# Side-chain requirements of a minibinder against C-type lectin 37Db-like

A protein surface that mixes aromatic and aliphatic side chains with charged ones poses a double problem: a binder must cover the nonpolar groups closely while leaving the charges either solvated or paired. The site considered here, on the C-type lectin 37Db-like protein of Nicrophorus vespilloides, is of this kind, and the binder is a helical miniprotein of 71 residues. All structures and outcomes below come from computational prediction, and none has been measured in an experiment.

Target sequence: MNLKLLTILLVALDGSSTLTFVRRSPFHYEYKDIFYYFETFYKATWFKAFMSCSKMGMQLLSIDSDEEFDKIHEFLKDKIEYKPELSIWTSGAMKRIGQFNWINTGYPVRLSKWHPGEPNNYGGREYCLKIWINDNRFLLDDDRCDREMHFICESRKSSSDCIFYII

Starting binder sequence: MNKEELKKKLEEFYKEADSPDELLELLEELFAEIYSGDDDEEDEEKKAEEFFDNMQLLVEFLKKVIKEEKK

Modelled complex:
């Protein structure tokens, strides 16, 4: 039984009567003023992952620092107790060979924790950026954008909506 | 593909698609044709340099479509 599917968090704007429903899930996480959602119920291409995040009013994950990357790692440790290899889409995309930028901001990816030898565009056409997870390793890796994998959405804004969590 | 050609394709697909999901499928097919690994005619460095800007154009377009569907 998935209790989190039965919890509906009502978000009401000041006098607007606009309601935003956020499905409560153990895969929601908050760090500073960034809200994260880890989609684990299905896999998607990069484009479908982007669309899914956008439909929820969120964005496909971008990561500003190694500190934020490490926090995401800490958040996910309990969620990946099963140790298959996992891949997770981010909003990173190739700006030129050897360089990725975040689609959300245009800012260069300046993280240090790459899979050894990456980014190298091995085999060509690996234009999209993912997190690769194996055992206790969390590393950046490139991949073809048409690969299907899980993804993380983020939201950095709380000023437009009030968000209330129910337990 | 240059930005003007991409803009024209996006508008064509928007008119053809019955839903945002179908629009997305058309866009995925287009990007696969341009950036697939079995293409031997174009400079890979040139395609890589174009990729980010084309992707930004695409995602900006998709965001607008999503907003319009909510109205």
């Amino acid at each position: 039984m998935n209790l989190k599917l039965l919890t509906i968090l009502l978000v009401a704007l000041d006098g607007s009567s606009t309601l935003t429903f956020v499905r409560r899930s153990p895969f929601h996480y908050e760090y500073k003023d960034i809200f994260y959602y880890f989609e684990t119920f299905y896999k998607a291409t990069w484009f479908k992952a982007f669309m899914s995040c956008s439909k929820m009013g969120m964005q496909l994950l971008s990561i500003d620092s190694d500190e934020e990357f490490d926090k995401i790692h800490e958040f996910l440790k309990d969620k990946i107790e099963y140790k298959p290899e996992l891949s997770i889409w981010t909003s990173g995309a190739m700006k030129r060979i050897g360089q990725f930028n975040w689609i959300n901001t245009g800012y260069p990816v300046r993280l240090s924790k790459w899979h050894p030898g990456e980014p190298n565009n091995y085999g060509g056409r690996e234009y999209c950026l993912k997190i690769w997870i194996n055992d206790n390793r969390f590393l950046l890796d490139d991949d073809r954008c048409d690969r299907e994998m899980h993804f993380i959405c983020e939201s950095r804004k709380s000023s437009s909506d009030c968000i209330f969590y129910i337990i | 593909m240059n930005k003007e050609e991409l803009k024209k394709k996006l508008e064509e697909f928007y008119k053809e698609a019955d839903s945002p999901d179908e629009l997305l499928e058309l866009l995925e097919e287009l990007f696969a044709e341009i950036y697939s690994g079995d293409d031997d005619e174009e400079d890979e460095e040139k395609k890589a340099e174009e990729f980010f800007d084309n992707m930004q154009l695409l995602v900006e377009f998709l965001k607008k479509v999503i907003k319009e569907e909510k109205k």

In the starting model, the binder's second and third helices form the interface. Its Leu24, Phe31, Met55, Leu58, Val59 and Leu62 cover a helical patch of the target made of Trp46, Phe47, Phe50 and Met51, while its Phe52 lies against the target strand running from Ala93 to Lys95. Each mutant is made from, and compared with, the working design, meaning the best design up to that point.

## p.Ser36Lys, p.Lys63Arg and p.Lys70Glu

The combination of p.Ser36Lys, p.Lys63Arg and p.Lys70Glu is predicted to be tolerated. In helix 2, residue 36 keeps its hydrogen bond to target Arg125, which it makes through the backbone. In helix 3, arginine rests on target Phe50 as lysine did, and Glu70 gives up only a glancing contact with target Lys55. Mutations that are merely tolerated are not carried forward.

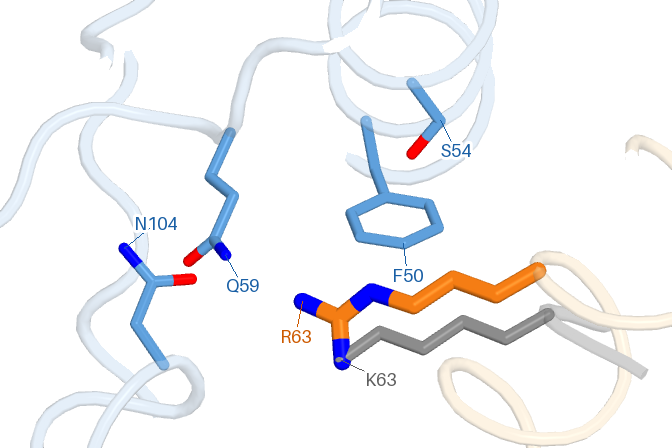
The p.Lys63Arg mutation, with the old side chain in gray, the new one in orange and target residues, including Phe50 and Ser54, in blue. Only one of the repeated predictions is pictured each time, with dashes for its possible hydrogen bonds; a bond that most other predictions lack is treated as absent in the text.

## p.Asp21Trp

With p.Asp21Trp, predicted binding is essentially unchanged. The helix 2 aspartate forms a salt bridge with target Lys55, whereas tryptophan lies across target Lys48, Met51 and Lys55. Binder Glu69 takes over the salt bridge, which may offset the loss of the original pairing.

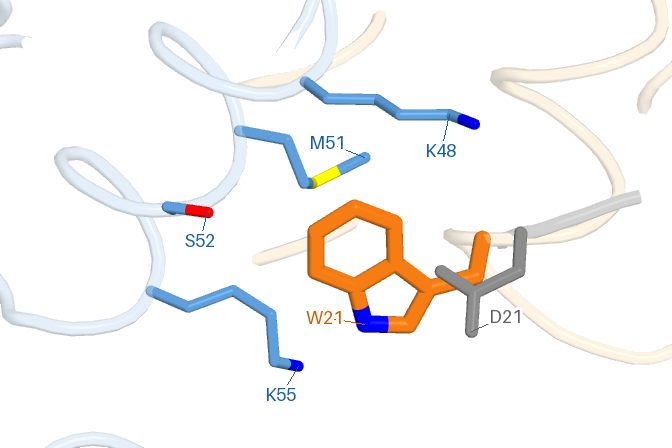
The p.Asp21Trp mutation beside target Lys48, Met51 and Lys55.

## p.Ala48Lys

The p.Ala48Lys mutation is predicted to be neutral. Alanine in helix 3 contacts target Met94, Arg96 and Ile97; lysine leaves Arg96 and extends to target Asn121 and Tyr127. There appears to be room for a long side chain, but little reward for one.

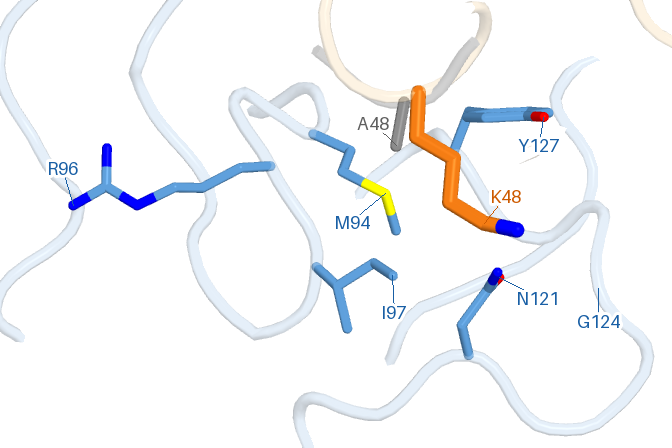
The p.Ala48Lys mutation among target Met94, Arg96, Ile97, Asn121 and Tyr127.

## p.Met55Tyr, p.Gln56Tyr and p.Ile66Val

When p.Met55Tyr, p.Gln56Tyr and p.Ile66Val are combined, predicted binding is much weaker, and the mutant is discarded. Tyr55 retains methionine's contacts with target Trp46, Phe47 and Ile103 and adds Ala93 and Cys128. Further along helix 3, Tyr56 settles against target Ile103, and Val66 meets target Met51 and Lys55 as well as Ser54. Binder Phe52, however, loses target Gly106. The new rings may crowd the interface, although the mutant does not separate the three effects.

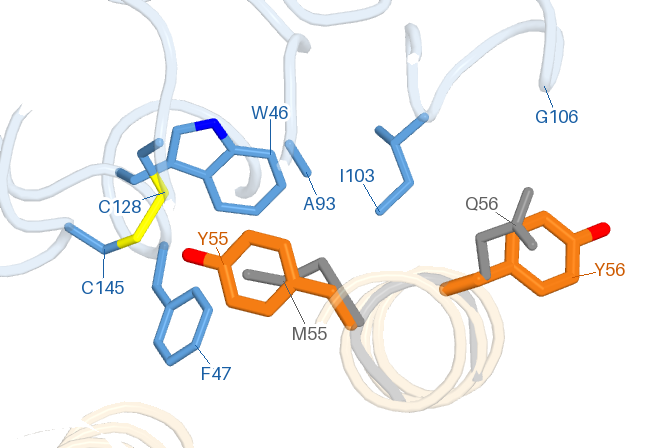
The p.Met55Tyr and p.Gln56Tyr mutations with target Trp46, Phe47, Ala93, Ile103 and Cys128.

## p.Glu44Thr, p.Ala48Leu and p.Lys70Gln

Together, p.Glu44Thr, p.Ala48Leu and p.Lys70Gln make little difference to predicted binding. Residue 44 remains peripheral, Leu48 adds target Tyr127 to alanine's contacts, and Gln70 hydrogen-bonds to the backbone of target Lys55. Elsewhere in helix 3, Gln56 gains target Ile103 while Phe51 loses target Ala93, so small gains and losses may cancel.

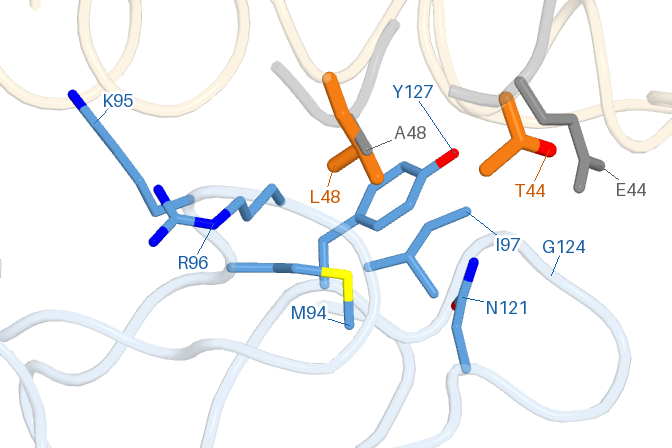
The p.Ala48Leu and p.Glu44Thr mutations near target Met94, Arg96, Ile97 and Tyr127.

## p.Met55Phe

On its own, p.Met55Phe is predicted to be damaging and is not retained. Like tyrosine, phenylalanine reaches target Ala93 and Cys128 in addition to Trp46, Phe47 and Ile103. Although some peripheral contacts form, binder Phe51 loses target Ala93 and binder Phe52 loses target Gly106. A rigid ring at position 55 seems to compete with its neighbours for space, so touching more of the target need not mean fitting it better.

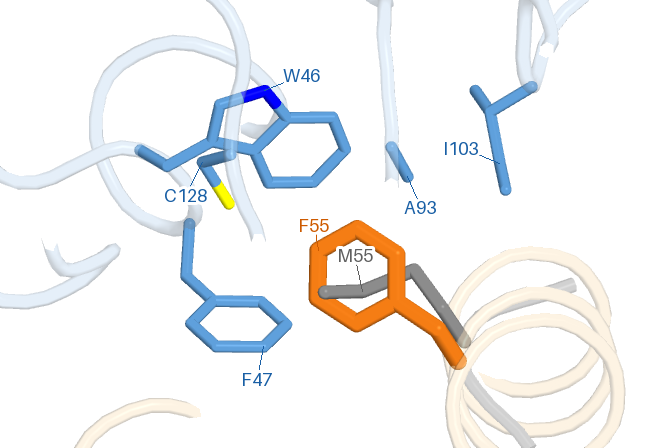
The p.Met55Phe mutation among target Trp46, Phe47, Ala93, Ile103 and Cys128.

## p.Glu28Gln, p.Glu45Ile and p.Val59Leu

The mutant carrying p.Glu28Gln, p.Glu45Ile and p.Val59Leu is predicted to bind about as well as the working design. Gln28 in helix 2 stays against target Phe47 and Lys48 but lacks glutamate's hydrogen bond to Thr45. In helix 3, residue 45 still only grazes target Ile97, and Leu59 adds target Phe47. Binder Tyr35 gains hydrogen bonds to the target backbone at Arg125 and Cys145, perhaps balancing contacts lost by binder Asp21 and Leu24.

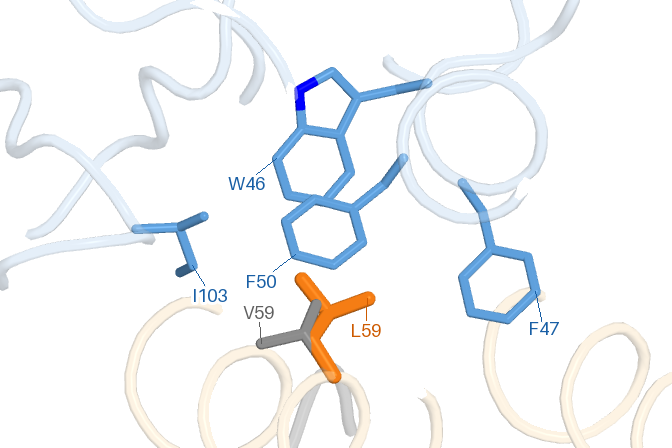
The p.Val59Leu mutation facing target Trp46, Phe47, Phe50 and Ile103.

## p.Ser36Glu

The p.Ser36Glu mutation is predicted to be tolerated. Its backbone still bonds to target Arg125, and the new carboxylate pairs with target Arg144. It also lies close to target Asp146, whose repulsion may cancel the benefit of the salt bridge.

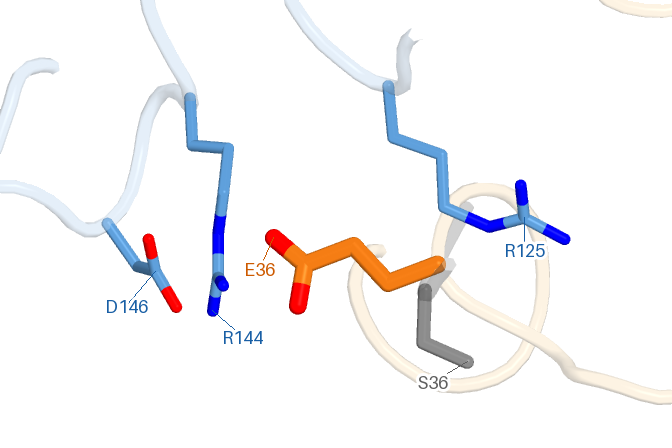
The p.Ser36Glu mutation with target Arg125, Arg144 and Asp146.

## p.Phe31Tyr

Predicted binding holds steady with p.Phe31Tyr. The helix 2 ring stays on target Phe47 and now reaches Cys145 and Asp146, with a hydrogen bond to the Cys145 backbone. Nearby binder residues also gain polar contacts, while Ala48 loses target Arg96. Such bonds replace bonds to water, which may explain their small net value.

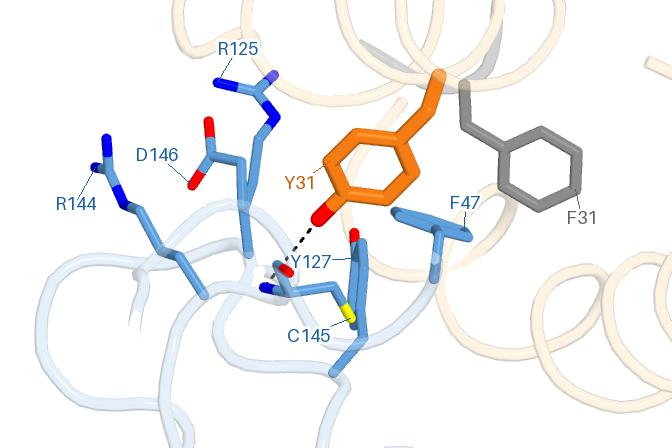
The p.Phe31Tyr mutation beside target Phe47, Cys145 and Asp146.

## p.Met55Leu

The p.Met55Leu mutation is predicted to be advantageous, and this mutant becomes the working design. Leucine contacts the same target residues as methionine: Trp46, Phe47 and Ile103. Binder Gln56 gains contact with Ile103 as binder Val59 loses it, so the contacts alone do not explain the improvement. Plausibly, leucine fills the space with less flexibility to surrender than methionine and without the bulk of an aromatic ring.

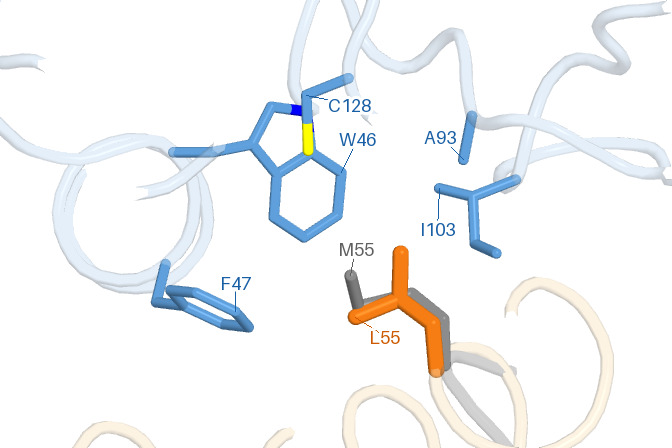
The p.Met55Leu mutation among target Trp46, Phe47 and Ile103.

## p.Phe52Tyr

In the Leu55 background, p.Phe52Tyr leaves predicted binding about the same. Tyrosine keeps the contacts with target Ala93, Met94, Lys95, Asn101 and Ile103, but loses Trp102, Gly106 and the main-chain hydrogen bond to Met94. Retaining a ring across the target strand appears to be sufficient.

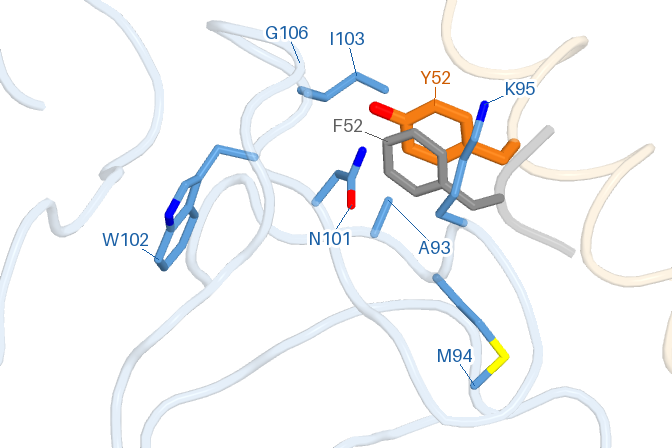
The p.Phe52Tyr mutation against target Ala93, Met94, Lys95, Asn101 and Ile103.

## p.Glu44Ile, p.Phe51Tyr and p.Lys70Arg

As a group, p.Glu44Ile, p.Phe51Tyr and p.Lys70Arg are predicted to be tolerated. Residue 44 stays at the margin of the site. Tyr51 keeps target Tyr127 and Cys145 but loses Ala93, while Arg70 turns a faint contact into a hydrogen bond to the backbone of target Lys55. A neutral total could conceal opposing effects.

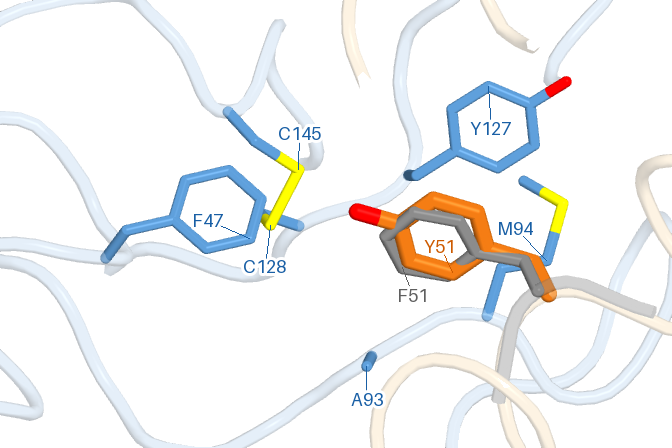
The p.Phe51Tyr mutation near target Ala93, Tyr127 and Cys145.

## p.Ser36Tyr, p.Glu49Leu and p.Phe52Val

Predicted binding is weaker with p.Ser36Tyr, p.Glu49Leu and p.Phe52Val, so the working design stands. Tyr36 gains a hydrogen bond to target Asp146, and residue 49 still only brushes target Lys95. Val52 retains just target Met94 and Lys95 from phenylalanine's broad footprint. The binder also shifts on the target, rearranging the contacts of helix 2. Loss of the ring is a likely cause, though it is not tested alone.

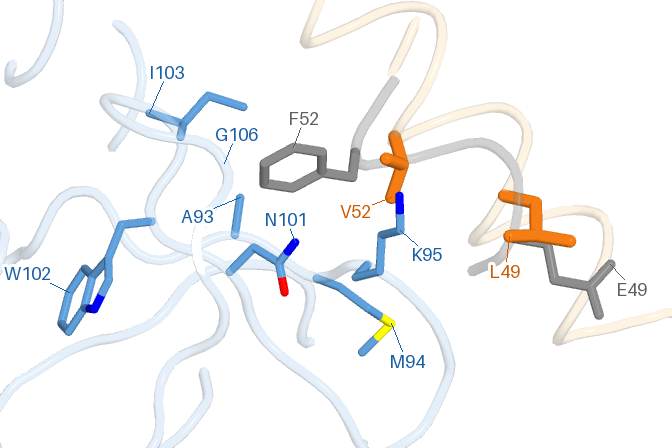
The p.Phe52Val and p.Glu49Leu mutations with target Met94, Lys95, Asn101 and Ile103.

## p.Glu45Gln

The p.Glu45Gln mutation has no appreciable effect on predicted binding. Glutamate leans on target Ile97, whereas glutamine scarcely reaches it, and binder Ala48 loses target Met94. These contacts near the start of helix 3 seem to contribute little.

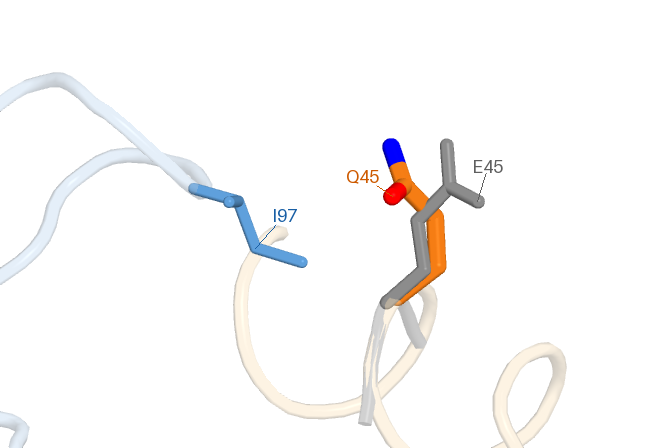
The p.Glu45Gln mutation beside target Ile97.

## p.Phe52Tyr, p.Gln56Asn and p.Leu62Phe

Combining p.Phe52Tyr, p.Gln56Asn and p.Leu62Phe is predicted to be damaging, and none is kept. Tyr52 makes the same contacts as in the single mutant, and Asn56 preserves contact with target Ile103. Where Leu62 only skims target Met51, phenylalanine presses against both Phe50 and Met51. Binder Lys63 loses target Phe50, and binder Asp53 loses its salt bridge to target Lys95. Because Tyr52 alone is tolerated, suspicion falls on the other mutations or the combination, possibly through crowding at position 62.

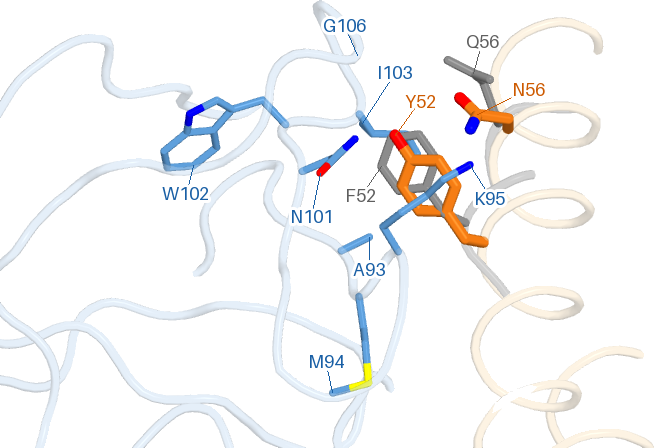
The p.Phe52Tyr and p.Gln56Asn mutations near target Met94, Lys95, Asn101 and Ile103.

## p.Glu44Asp, p.Phe52Leu and p.Lys63Tyr

The mutant with p.Glu44Asp, p.Phe52Leu and p.Lys63Tyr shows weaker predicted binding and is set aside. Asp44 remains peripheral, and Tyr63 contacts target Phe50 as lysine does. Leu52 keeps the main-chain bond to target Met94 and contact with Lys95 and Asn101, but no longer reaches Ala93, Trp102, Ile103 or Gly106. As with valine, this suggests, without isolating the effect, that an aliphatic side chain covers too little here.

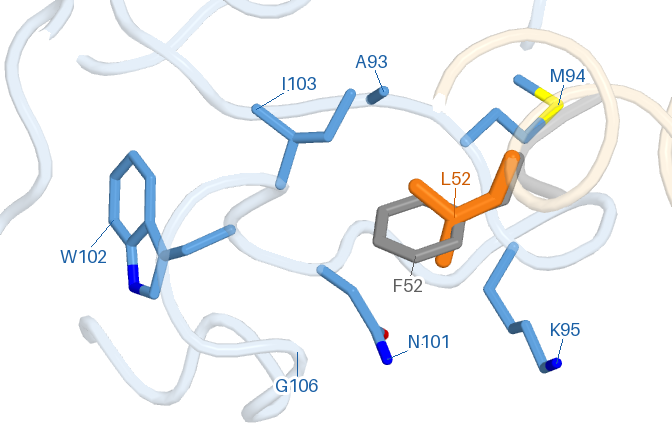
The p.Phe52Leu mutation with target Ala93, Met94, Lys95, Asn101 and Ile103.

## p.Glu28Asp, p.Val59Thr and p.Leu62Thr

With p.Glu28Asp, p.Val59Thr and p.Leu62Thr, predicted binding is stronger, and all three enter the working design. Asp28 exchanges the hydrogen bond to target Thr45 for a salt bridge with Lys48 and adds contact with Met51. Thr59, similar in shape to valine, stays on target Trp46 and Phe50, while Thr62 fits against target Phe47, Phe50 and Met51.

Along helix 2, Leu27 gains target Phe47 and Phe31 gains target Trp46 and Cys145, whereas Asp21 loses its salt bridge and Leu24 loses some of its packing. Shorter side chains may let the helices seat more closely, but no single mutation can be credited.

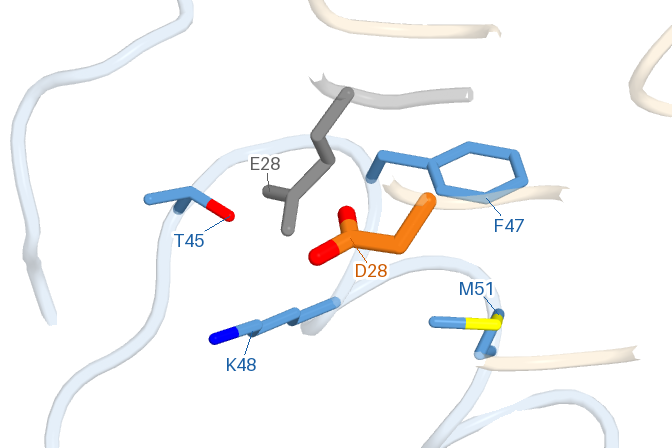
The p.Glu28Asp mutation facing target Thr45, Phe47, Lys48 and Met51.

## p.Phe51Tyr

Introduced alone, p.Phe51Tyr is predicted to be damaging and is not adopted. Either ring contacts target Tyr127, but in the mutant binder Tyr35 loses its hydrogen bonds and packing with target Arg125, while binder Glu49 gains a main-chain bond to target Lys95. The hydroxyl may disturb the neighbouring loop contacts. Its earlier tolerance came with other mutations and a different working design, so the cost appears to depend on context.

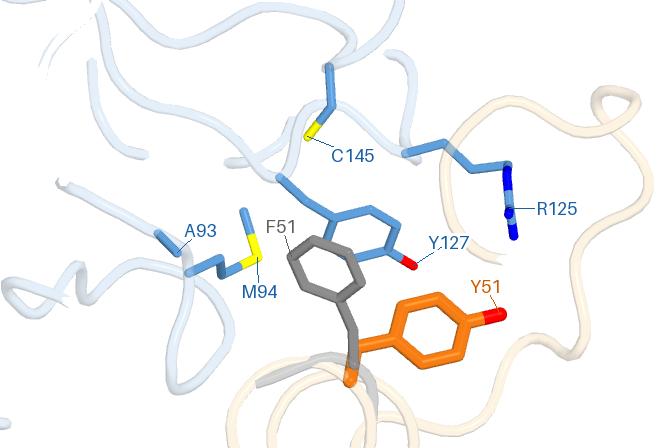
The p.Phe51Tyr mutation with target Arg125, Tyr127 and Cys145.

## The design carrying p.Glu28Asp, p.Met55Leu, p.Val59Thr and p.Leu62Thr

The best design overall carries these four mutations. Its predicted binding is much stronger than that of the starting design, and its interface is modelled with confidence.

Final binder sequence: MNKEELKKKLEEFYKEADSPDELLELLDELFAEIYSGDDDEEDEEKKAEEFFDNLQLLTEFTKKVIKEEKK

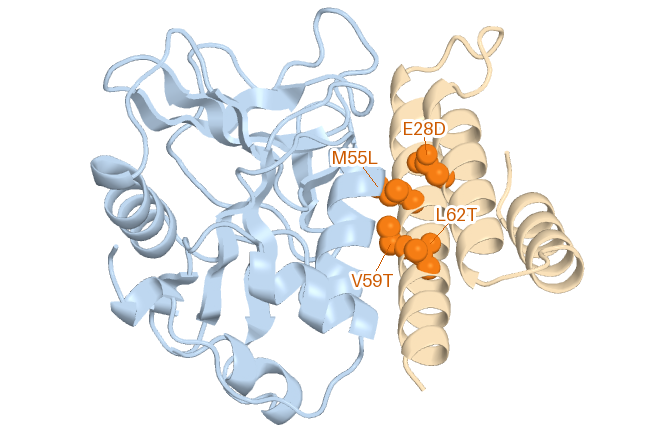
The whole final complex, with the target in pale blue, the binder in pale orange and the side chains that differ from the start as orange spheres.

The predictions favor a binder that covers target Trp46, Phe47, Phe50 and Met51 closely, using Leu27, Phe31 and Leu58 alongside compact residues in helix 3. At binder position 55, leucine is preferred to methionine, and aromatic rings are best avoided. Asp28, Thr59 and Thr62 are favored as a set, with the aspartate paired to target Lys48, whereas phenylalanine at 62 appears only in a mutant predicted to bind more weakly.

Against the target strand from Ala93 to Lys95, the predictions favor an aromatic residue at binder position 52: phenylalanine or tyrosine serves, while valine and leucine both accompany weaker predicted binding. Phenylalanine is the safer choice at binder position 51, with binder Tyr35 left to engage the target loop at Arg125. At binder positions 21, 36, 44, 45, 48 and 70, varied side chains are tolerated, but the added charges, hydrogen bonds and bulk bring no predicted gain, so fit at the centre of the interface deserves attention first.